Side-chain choices in a minibinder against the BppU N-terminal domain-containing protein

The starting design is a 68-residue minibinder that lays its first strand alongside a strand of its target, a BppU N-terminal domain-containing protein. Every structure and outcome here is computed, and none comes from measurement.

Target sequence: MFSVQDNNIAMIRGDSGIFKIDVTDVAGNAVALDDNDVLTFTLRRATRSPTIVLQKTITDGMLTIHPADTEKMEFGMYAYDVELKRINGFVDTIIPPHKFQLLEEVTY

Starting design: LKRRLRIRIRIMSEEDMKELLKQFLAENADKGYDEDDDEAWQEFAKWILKNAAGKWEPAGPVQEEEAE

This is the structural model for those sequences.
């Protein structure tokens, strides 16, 4: 099970999550990226932590998080951001850090 | 601060995703996809976009206060 509220993500450890990431302008119109542009999801223990817990490339607007990605993570709150990297090496943060909560599975 | 780009996140129910994964693996049984392989997950995501585009639900703004 997973949910999203105001770009804050909550997900149960060991579940598969597939998230459709739409890039828009400030008016909400869809924005297509070049094939050479790379979107990267970066998860940290806190917004100021230098330690990267999980990093995934967002391909075709799809972020996939599968059980192997989270099985070693502790439950609790994390922070994530999304960065756009251009072919010329410039990096731009599209979304400022938001919360990511990893929940324990209640099986039974 | 001026931001020209933002994102929206859409999700799919766990039940729908499990069913779609089952269908994807059945249609591609001869490919030998490994669920730990990021390439396999990328192919699954592409397949979802083509076969289940109507199943994405908006991840609403904070104003959606429905528990559920």
């Amino acid at each position: 099970m997973f949910s999203v509220q105001d770009n804050n993500i909550a997900m149960i450890r060991g579940d598969s999550g597939i998230f459709k990431i739409d890039v828009t302008d400030v008016a909400g119109n869809a924005v297509a990226l070049d094939d050479n542009d790379v979107l990267t999801f970066t998860l940290r223990r806190a917004t100021r932590s230098p330690t990267i817990v999980l990093q995934k490339t967002i391909t075709d607007g799809m972020l996939t998080i599968h059980p192997a990605d989270t099985e070693k993570m502790e439950f609790g709150m994390y922070a994530y951001d999304v960065e756009l990297k251009r072919i010329n090496g410039f990096v731009d943060t599209i979304i400022p850090p938001h919360k990511f909560q990893l929940l324990e599975e209640v099986t039974y | 601060l001026k931001r020209r780009l933002r994102i929206r996140i859409r999700i799919m129910s766990e039940e729908d995703m499990k069913e779609l994964l089952k269908q994807f693996l059945a249609e591609n049984a001869d490919k030998g996809y490994d669920e730990d392989d990021d390439e396999a997950w990328q192919e699954f995501a592409k397949w979802i976009l083509k076969n289940a585009a109507g199943k994405w639900e908006p991840a609403g703004p904070v104003q959606e206060e429905e528990a559920e």

Binder R6, R8 and R10 form backbone hydrogen bonds with target T24, D22 and K20, while the alternating L5, I7, I9 and I11 rest on largely nonpolar surface. The binder's second helix and the loop after it cover target I18 and M62. Mutations always refer to the binder. Each variant is built on and compared with the incumbent, the best design so far.

Problem: Is the V62Y variant predicted to bind better or worse than the starting design?

Solution: Neither; predicted binding is about the same. This loop position makes no lasting target contact as valine or as tyrosine. V62 stays.

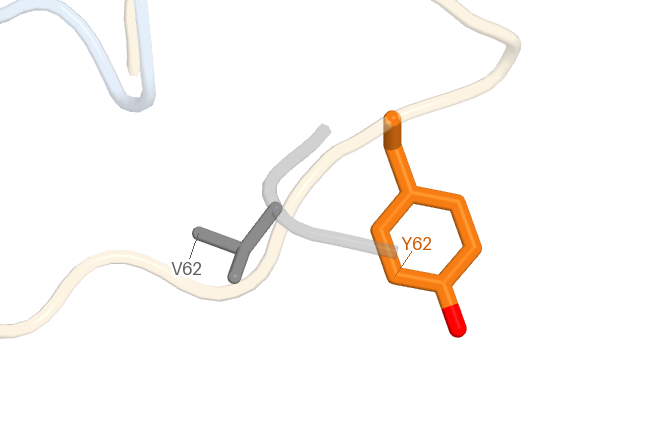
V62Y, with no target residue near enough to draw; close-ups show old side chains in gray, new ones in orange and target residues in blue. Here and below, any dashes link polar atoms that lie close in one sampled model; the text counts only contacts that most of the models share.

Problem: Would you expect L5Y to destabilise the complex?

Solution: No, predicted stability holds level. In the first strand, tyrosine keeps leucine's contacts with target V23 and V31, reaches I94 and hydrogen-bonds to D92. Neighbouring residues both gain and lose contacts, perhaps cancelling any benefit. The incumbent stands.

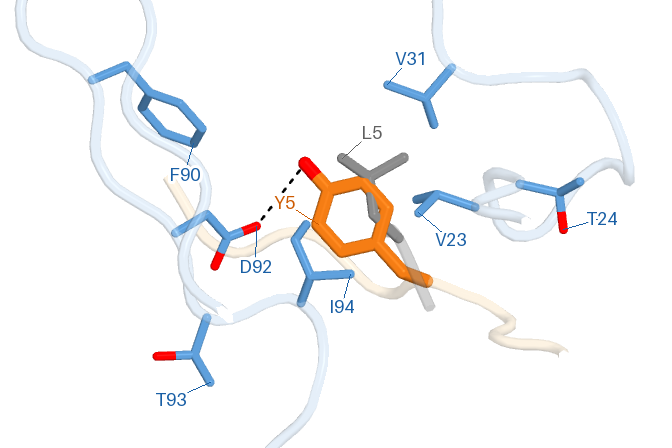
L5Y with target V23, V31, D92 and I94.

Problem: Predict the direction in which E65Y+E68N shifts affinity.

Solution: Upward; predicted affinity rises. Neither glutamate holds a steady contact. Y65, in the second strand, lies against target D92 and I94 and hydrogen-bonds to D92, while the terminal N68 meets target F90. Added packing and less negative charge near that aspartate may both help, but the mutations cannot be credited separately. Both are carried forward.

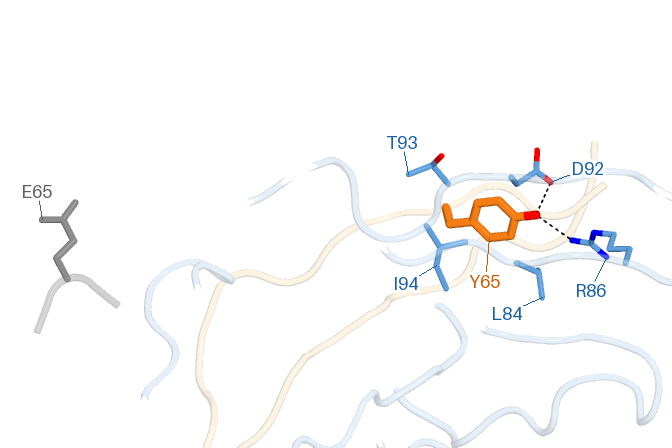
E65Y with target L84, R86, D92 and I94.

Problem: Should W56Q be expected to bind better or worse than the incumbent?

Solution: Far worse; predicted binding drops sharply. W56, in the loop after the second helix, covers target I18, K20 and M62. The glutamine variant cannot be placed reliably, so its contacts are unknown. A polar amide plausibly suits this greasy patch poorly. It is rejected.

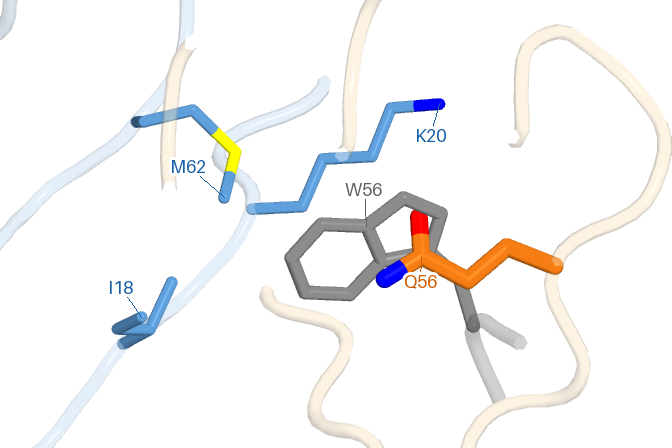
W56Q with target I18, K20 and M62.

Problem: Would you expect E14D+K46Y to destabilise the complex?

Solution: No, modelled stability is about the same. In the first helix, D14 avoids glutamate's close approach to the like-charged target D15, and its hydrogen bond moves from the backbone of target M1 to that of F2. In the second helix, Y46 hydrogen-bonds to target D60, which lysine only grazes. These apparent gains bring no net advantage, and neither mutation is kept.

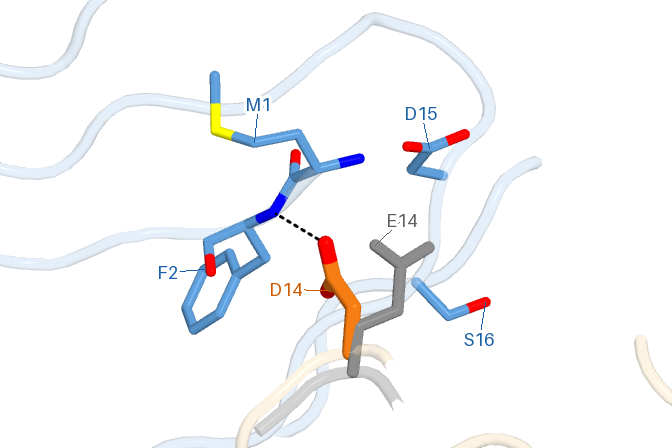
E14D with target M1, F2, D15 and S16.

Problem: Predict how L5Y shifts affinity with E65Y+E68N in place.

Solution: Upward; predicted affinity rises. Y5 again hydrogen-bonds to target D92 and touches V31 and I94. Binder Y65 now also bonds to target N7 and leans on I95. The two tyrosines may settle favorably together, which would explain why this mutation's value depends on its background. L5Y joins the incumbent.

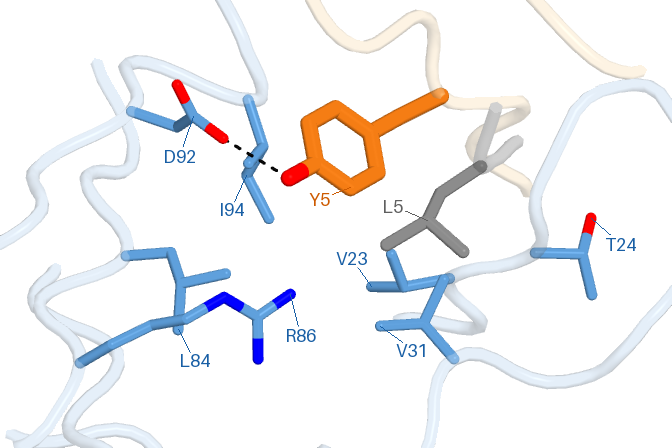
L5Y with target V31, L84, D92 and I94.

Problem: Is I9E predicted to bind better or worse?

Solution: Worse; predicted binding drops. I9, in the paired strand, sits against target V4, N7 and F19. Glutamate loses the V4 contact and puts a charge beside the phenylalanine ring, where shedding water is probably costly. I9 stays.

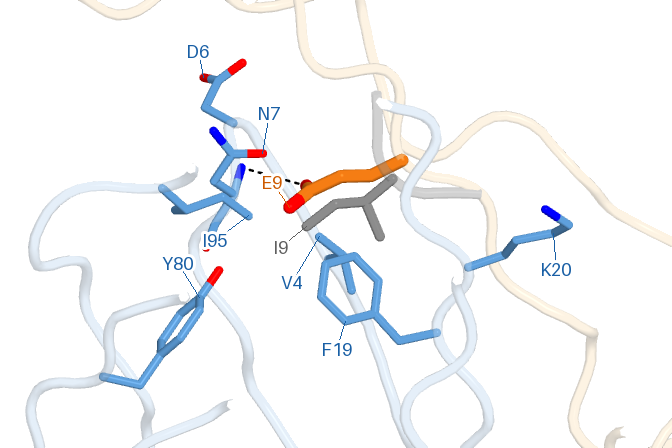
I9E with target V4, D6, N7 and F19.

Problem: Would you expect D36M to destabilise the complex?

Solution: Yes, the complex is predicted to be less stable. The loop residue D36 only brushes target H66, P67 and A68, and methionine finds no steady partner. Such faint contacts do not explain the decline. D36 stays.

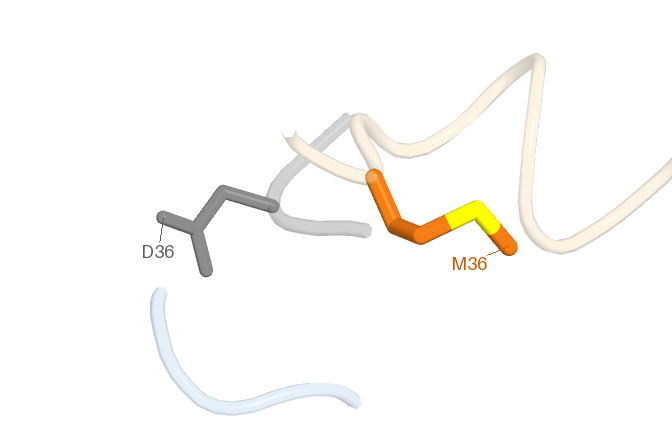
D36M, with no target residue near enough to draw.

Problem: Predict which way Q63N moves affinity.

Solution: Downward; computed affinity falls. Q63, in the second strand, rests against target N7. Asparagine carries the same amide on a shorter chain and only skims target D6 and N7. Binder R8 also loses its salt bridge to target D22, so the cost may be partly indirect. Q63 stays.

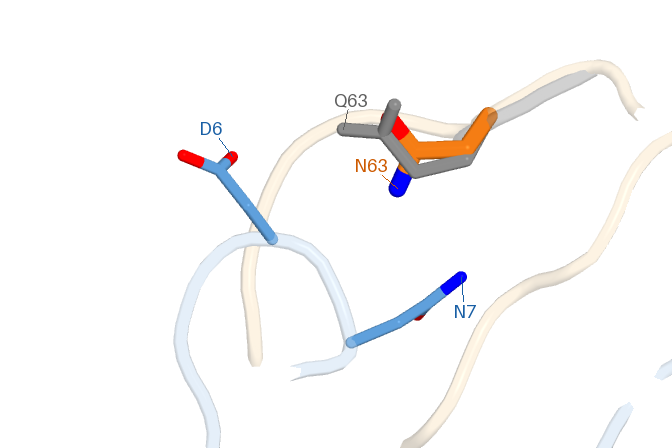
Q63N with target D6 and N7.

Problem: Should D38N+Q42N be expected to bind better or worse?

Solution: Worse; predicted binding weakens. Both positions lie in the second helix. N38 keeps the hydrogen bond to target H66 and escapes the like charge of D69, but gives up the salt bridge to K56. The shorter N42 loses glutamine's hydrogen bond to target T59. Either loss could be responsible, and the pair is dropped.

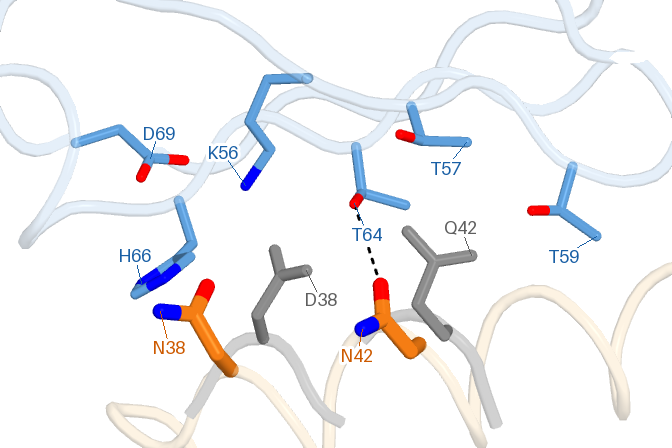
D38N+Q42N with target K56, T59, H66 and D69.

Problem: Would you expect W41T+K46S to destabilise the complex?

Solution: Yes, modelled stability falls. From the second helix, W41 spans target S16, I18, T64 and H66. Threonine hydrogen-bonds to target S16 and still touches H66, but leaves the rest. S46 gives up only a glancing contact with target D60. Losing the broad ring seems the likelier cause, though it is not tested alone. Neither mutation is kept.

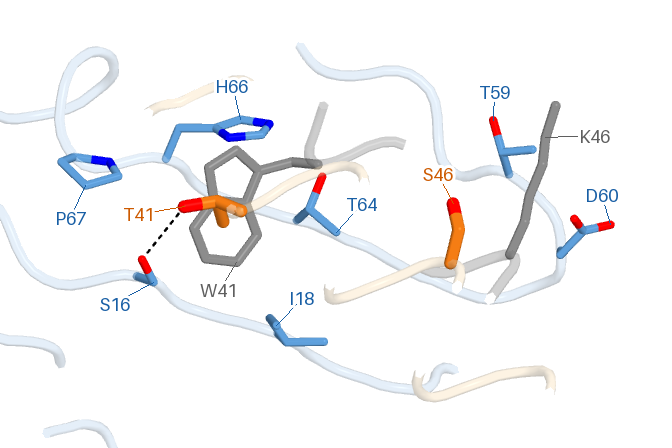
W41T+K46S with target S16, I18, D60, T64 and H66.

Problem: Predict the direction in which R8A+A67L shifts affinity.

Solution: Downward; predicted affinity drops. A8 preserves the backbone pairing with target D22 but loses arginine's packing and salt bridge there. Near the binder's end, L67 trades alanine's contact with target D92 for T93 and I94. The missing charge pair is a plausible cause, although leucine may contribute. The incumbent stands.

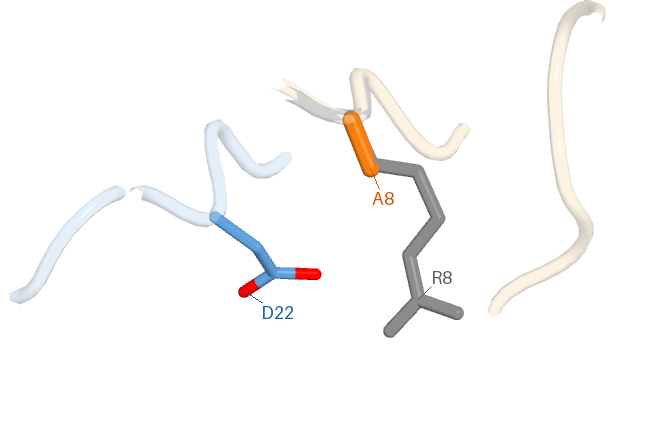
R8A with target D22.

Problem: Is L49V predicted to bind better or worse?

Solution: Neither; predicted binding is about the same. L49, in the second helix, touches target K20, D60 and M62, whereas the smaller valine scarcely reaches M62. That packing appears dispensable here, but with nothing gained, L49 stays.

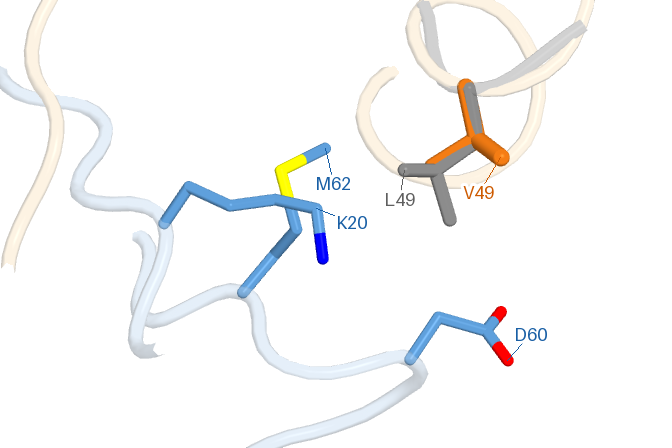
L49V with target K20, D60 and M62.

Problem: Would you expect R6E+L49F to destabilise the complex?

Solution: Yes, and the predicted loss is large. E6 keeps the strand pairing with target T24 but loses arginine's contacts with D25 and V26. F49 touches the same target residues as leucine. Reversing the charge beside target D25 may be the problem, though strain from the bulkier ring cannot be excluded. Both are rejected.

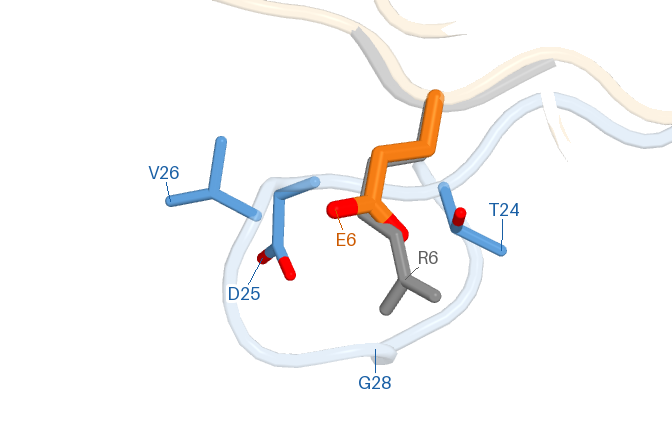
R6E with target T24, D25 and V26.

Problem: Predict which way M17I moves affinity.

Solution: Upward; computed affinity rises. In the first helix, isoleucine retains methionine's contacts with target F2, S16 and G17 and adds I18. A branched, less flexible side chain may fit this surface with less loss of freedom. M17I is carried forward.

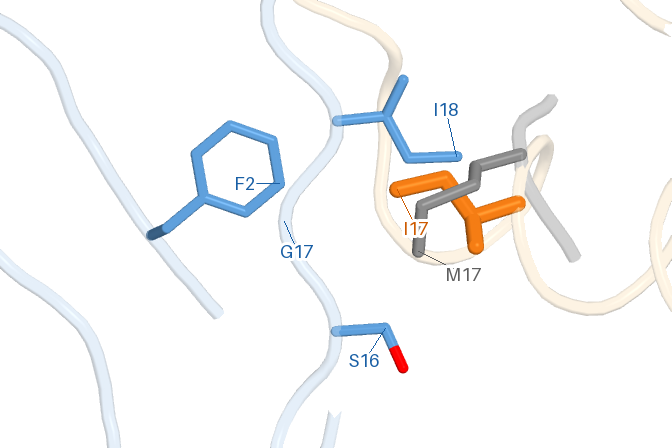
M17I with target F2, S16, G17 and I18.

Problem: Should D38E+W56L be expected to bind better or worse?

Solution: Better; predicted binding improves. E38 keeps aspartate's links to target K56 and H66 and remains near D69. L56 retains only tryptophan's contact with target K20, but binder M12 and I48 now meet target I18, with M12 adding a backbone hydrogen bond. Leucine, nonpolar unlike the earlier glutamine, may allow this closer fit, though neither mutation is tested alone. Both join the incumbent.

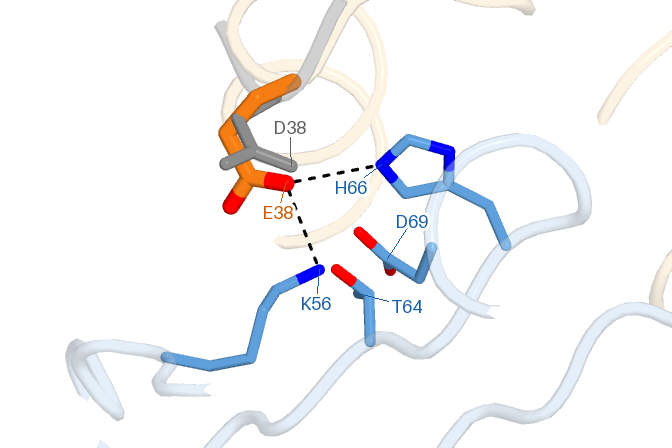
D38E with target K56, H66 and D69.

Problem: Would you expect I17L+Y65S to destabilise the complex?

Solution: Yes, predicted stability falls. L17 loses contact with target G17. Y65 by now hydrogen-bonds to target N7 and H98 and lies against I95, P96 and H98; serine instead bonds to the backbone of target T93 and I94. Binder M12 also loses its pairing with target I18. Any of these losses could matter, and the pair is dropped.

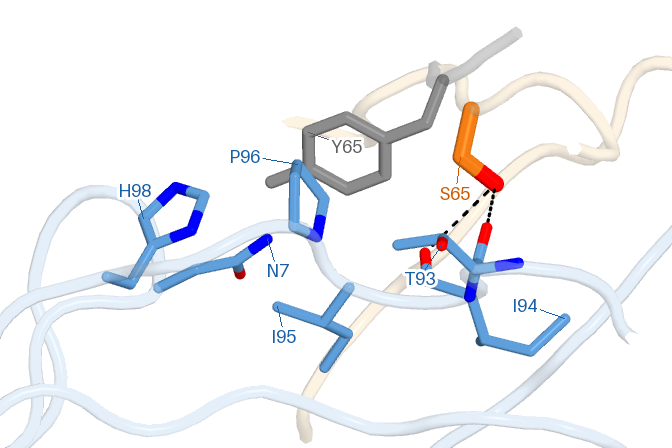
Y65S with target N7, T93, I94 and H98.

Problem: Predict the direction in which Y65I shifts affinity.

Solution: Neither direction; predicted affinity is essentially unchanged. Isoleucine gives up tyrosine's hydrogen bonds and only grazes target T93 and I94. The ring's contacts therefore seem inessential, or are offset as binder R3 and Y5 reach target D92 and L84. Y65 stays.

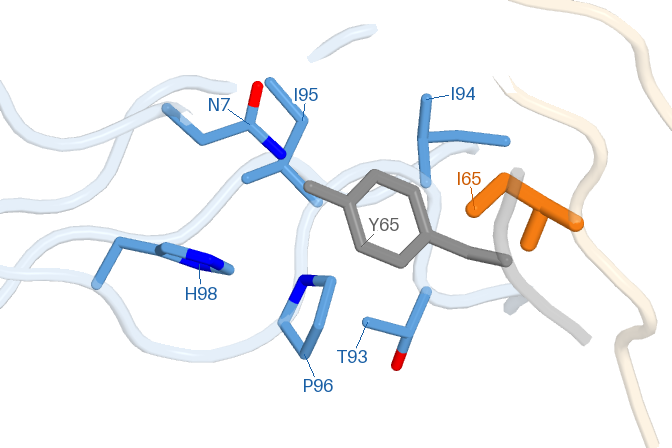
Y65I with target N7, T93, I94 and H98.

Problem: Is L49R predicted to bind better or worse?

Solution: Neither; predicted binding is about the same. Arginine keeps leucine's contact with target M62, leaves K20 and forms a salt bridge with D60. As with valine, this helix position seems tolerant, and the new charge pair brings no clear benefit. L49 stays.

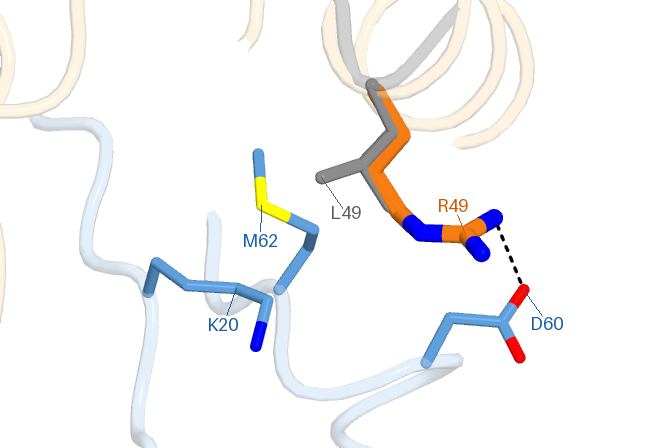
L49R with target K20, D60 and M62.

The best design overall carries L5Y+M17I+D38E+W56L+E65Y+E68N. It is predicted to bind far better than the starting design, and its interface is modelled with confidence.

Final design: LKRRYRIRIRIMSEEDIKELLKQFLAENADKGYDEDDEEAWQEFAKWILKNAAGKLEPAGPVQEYEAN

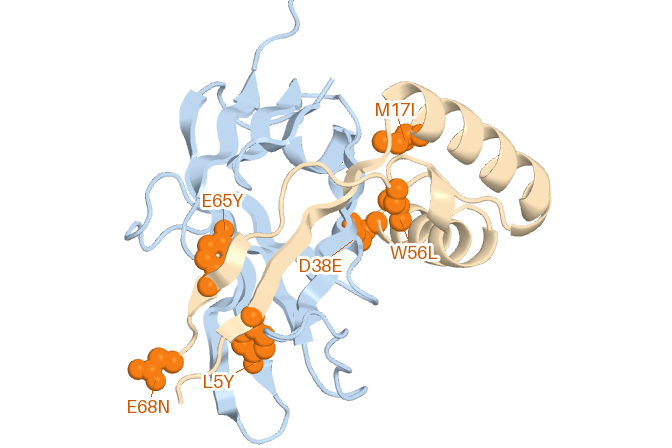
The final complex, with the target pale blue, the binder pale orange and side chains that differ from the start as orange spheres.

The predictions favor a binder strand whose positions 6, 8, 10 and 12 pair with the backbone of target T24, D22, K20 and I18. Along it, they favor nonpolar isoleucine at 9 and, judging from double mutations, arginines at 6 and 8 beside target D25 and D22. Tyrosine at 5, bonded to target D92, helps once E65Y+E68N is present.

Around target S16, I18 and K20, the favored binder side chains are hydrophobic: isoleucine at 17, tryptophan at 41 and leucine at 56. An acid at 38 suits target K56. The evidence for W41, L56 and that acid comes from paired mutations. Binder D36 and Q63 are worth keeping, while 49 and 65 tolerate some variety.

The predictions argue against glutamate at binder position 9, glutamine at 56, and combinations that remove the strand's arginines at 6 or 8, shrink W41 or neutralise position 38. An extra hydrogen bond or salt bridge does not by itself ensure a predicted gain.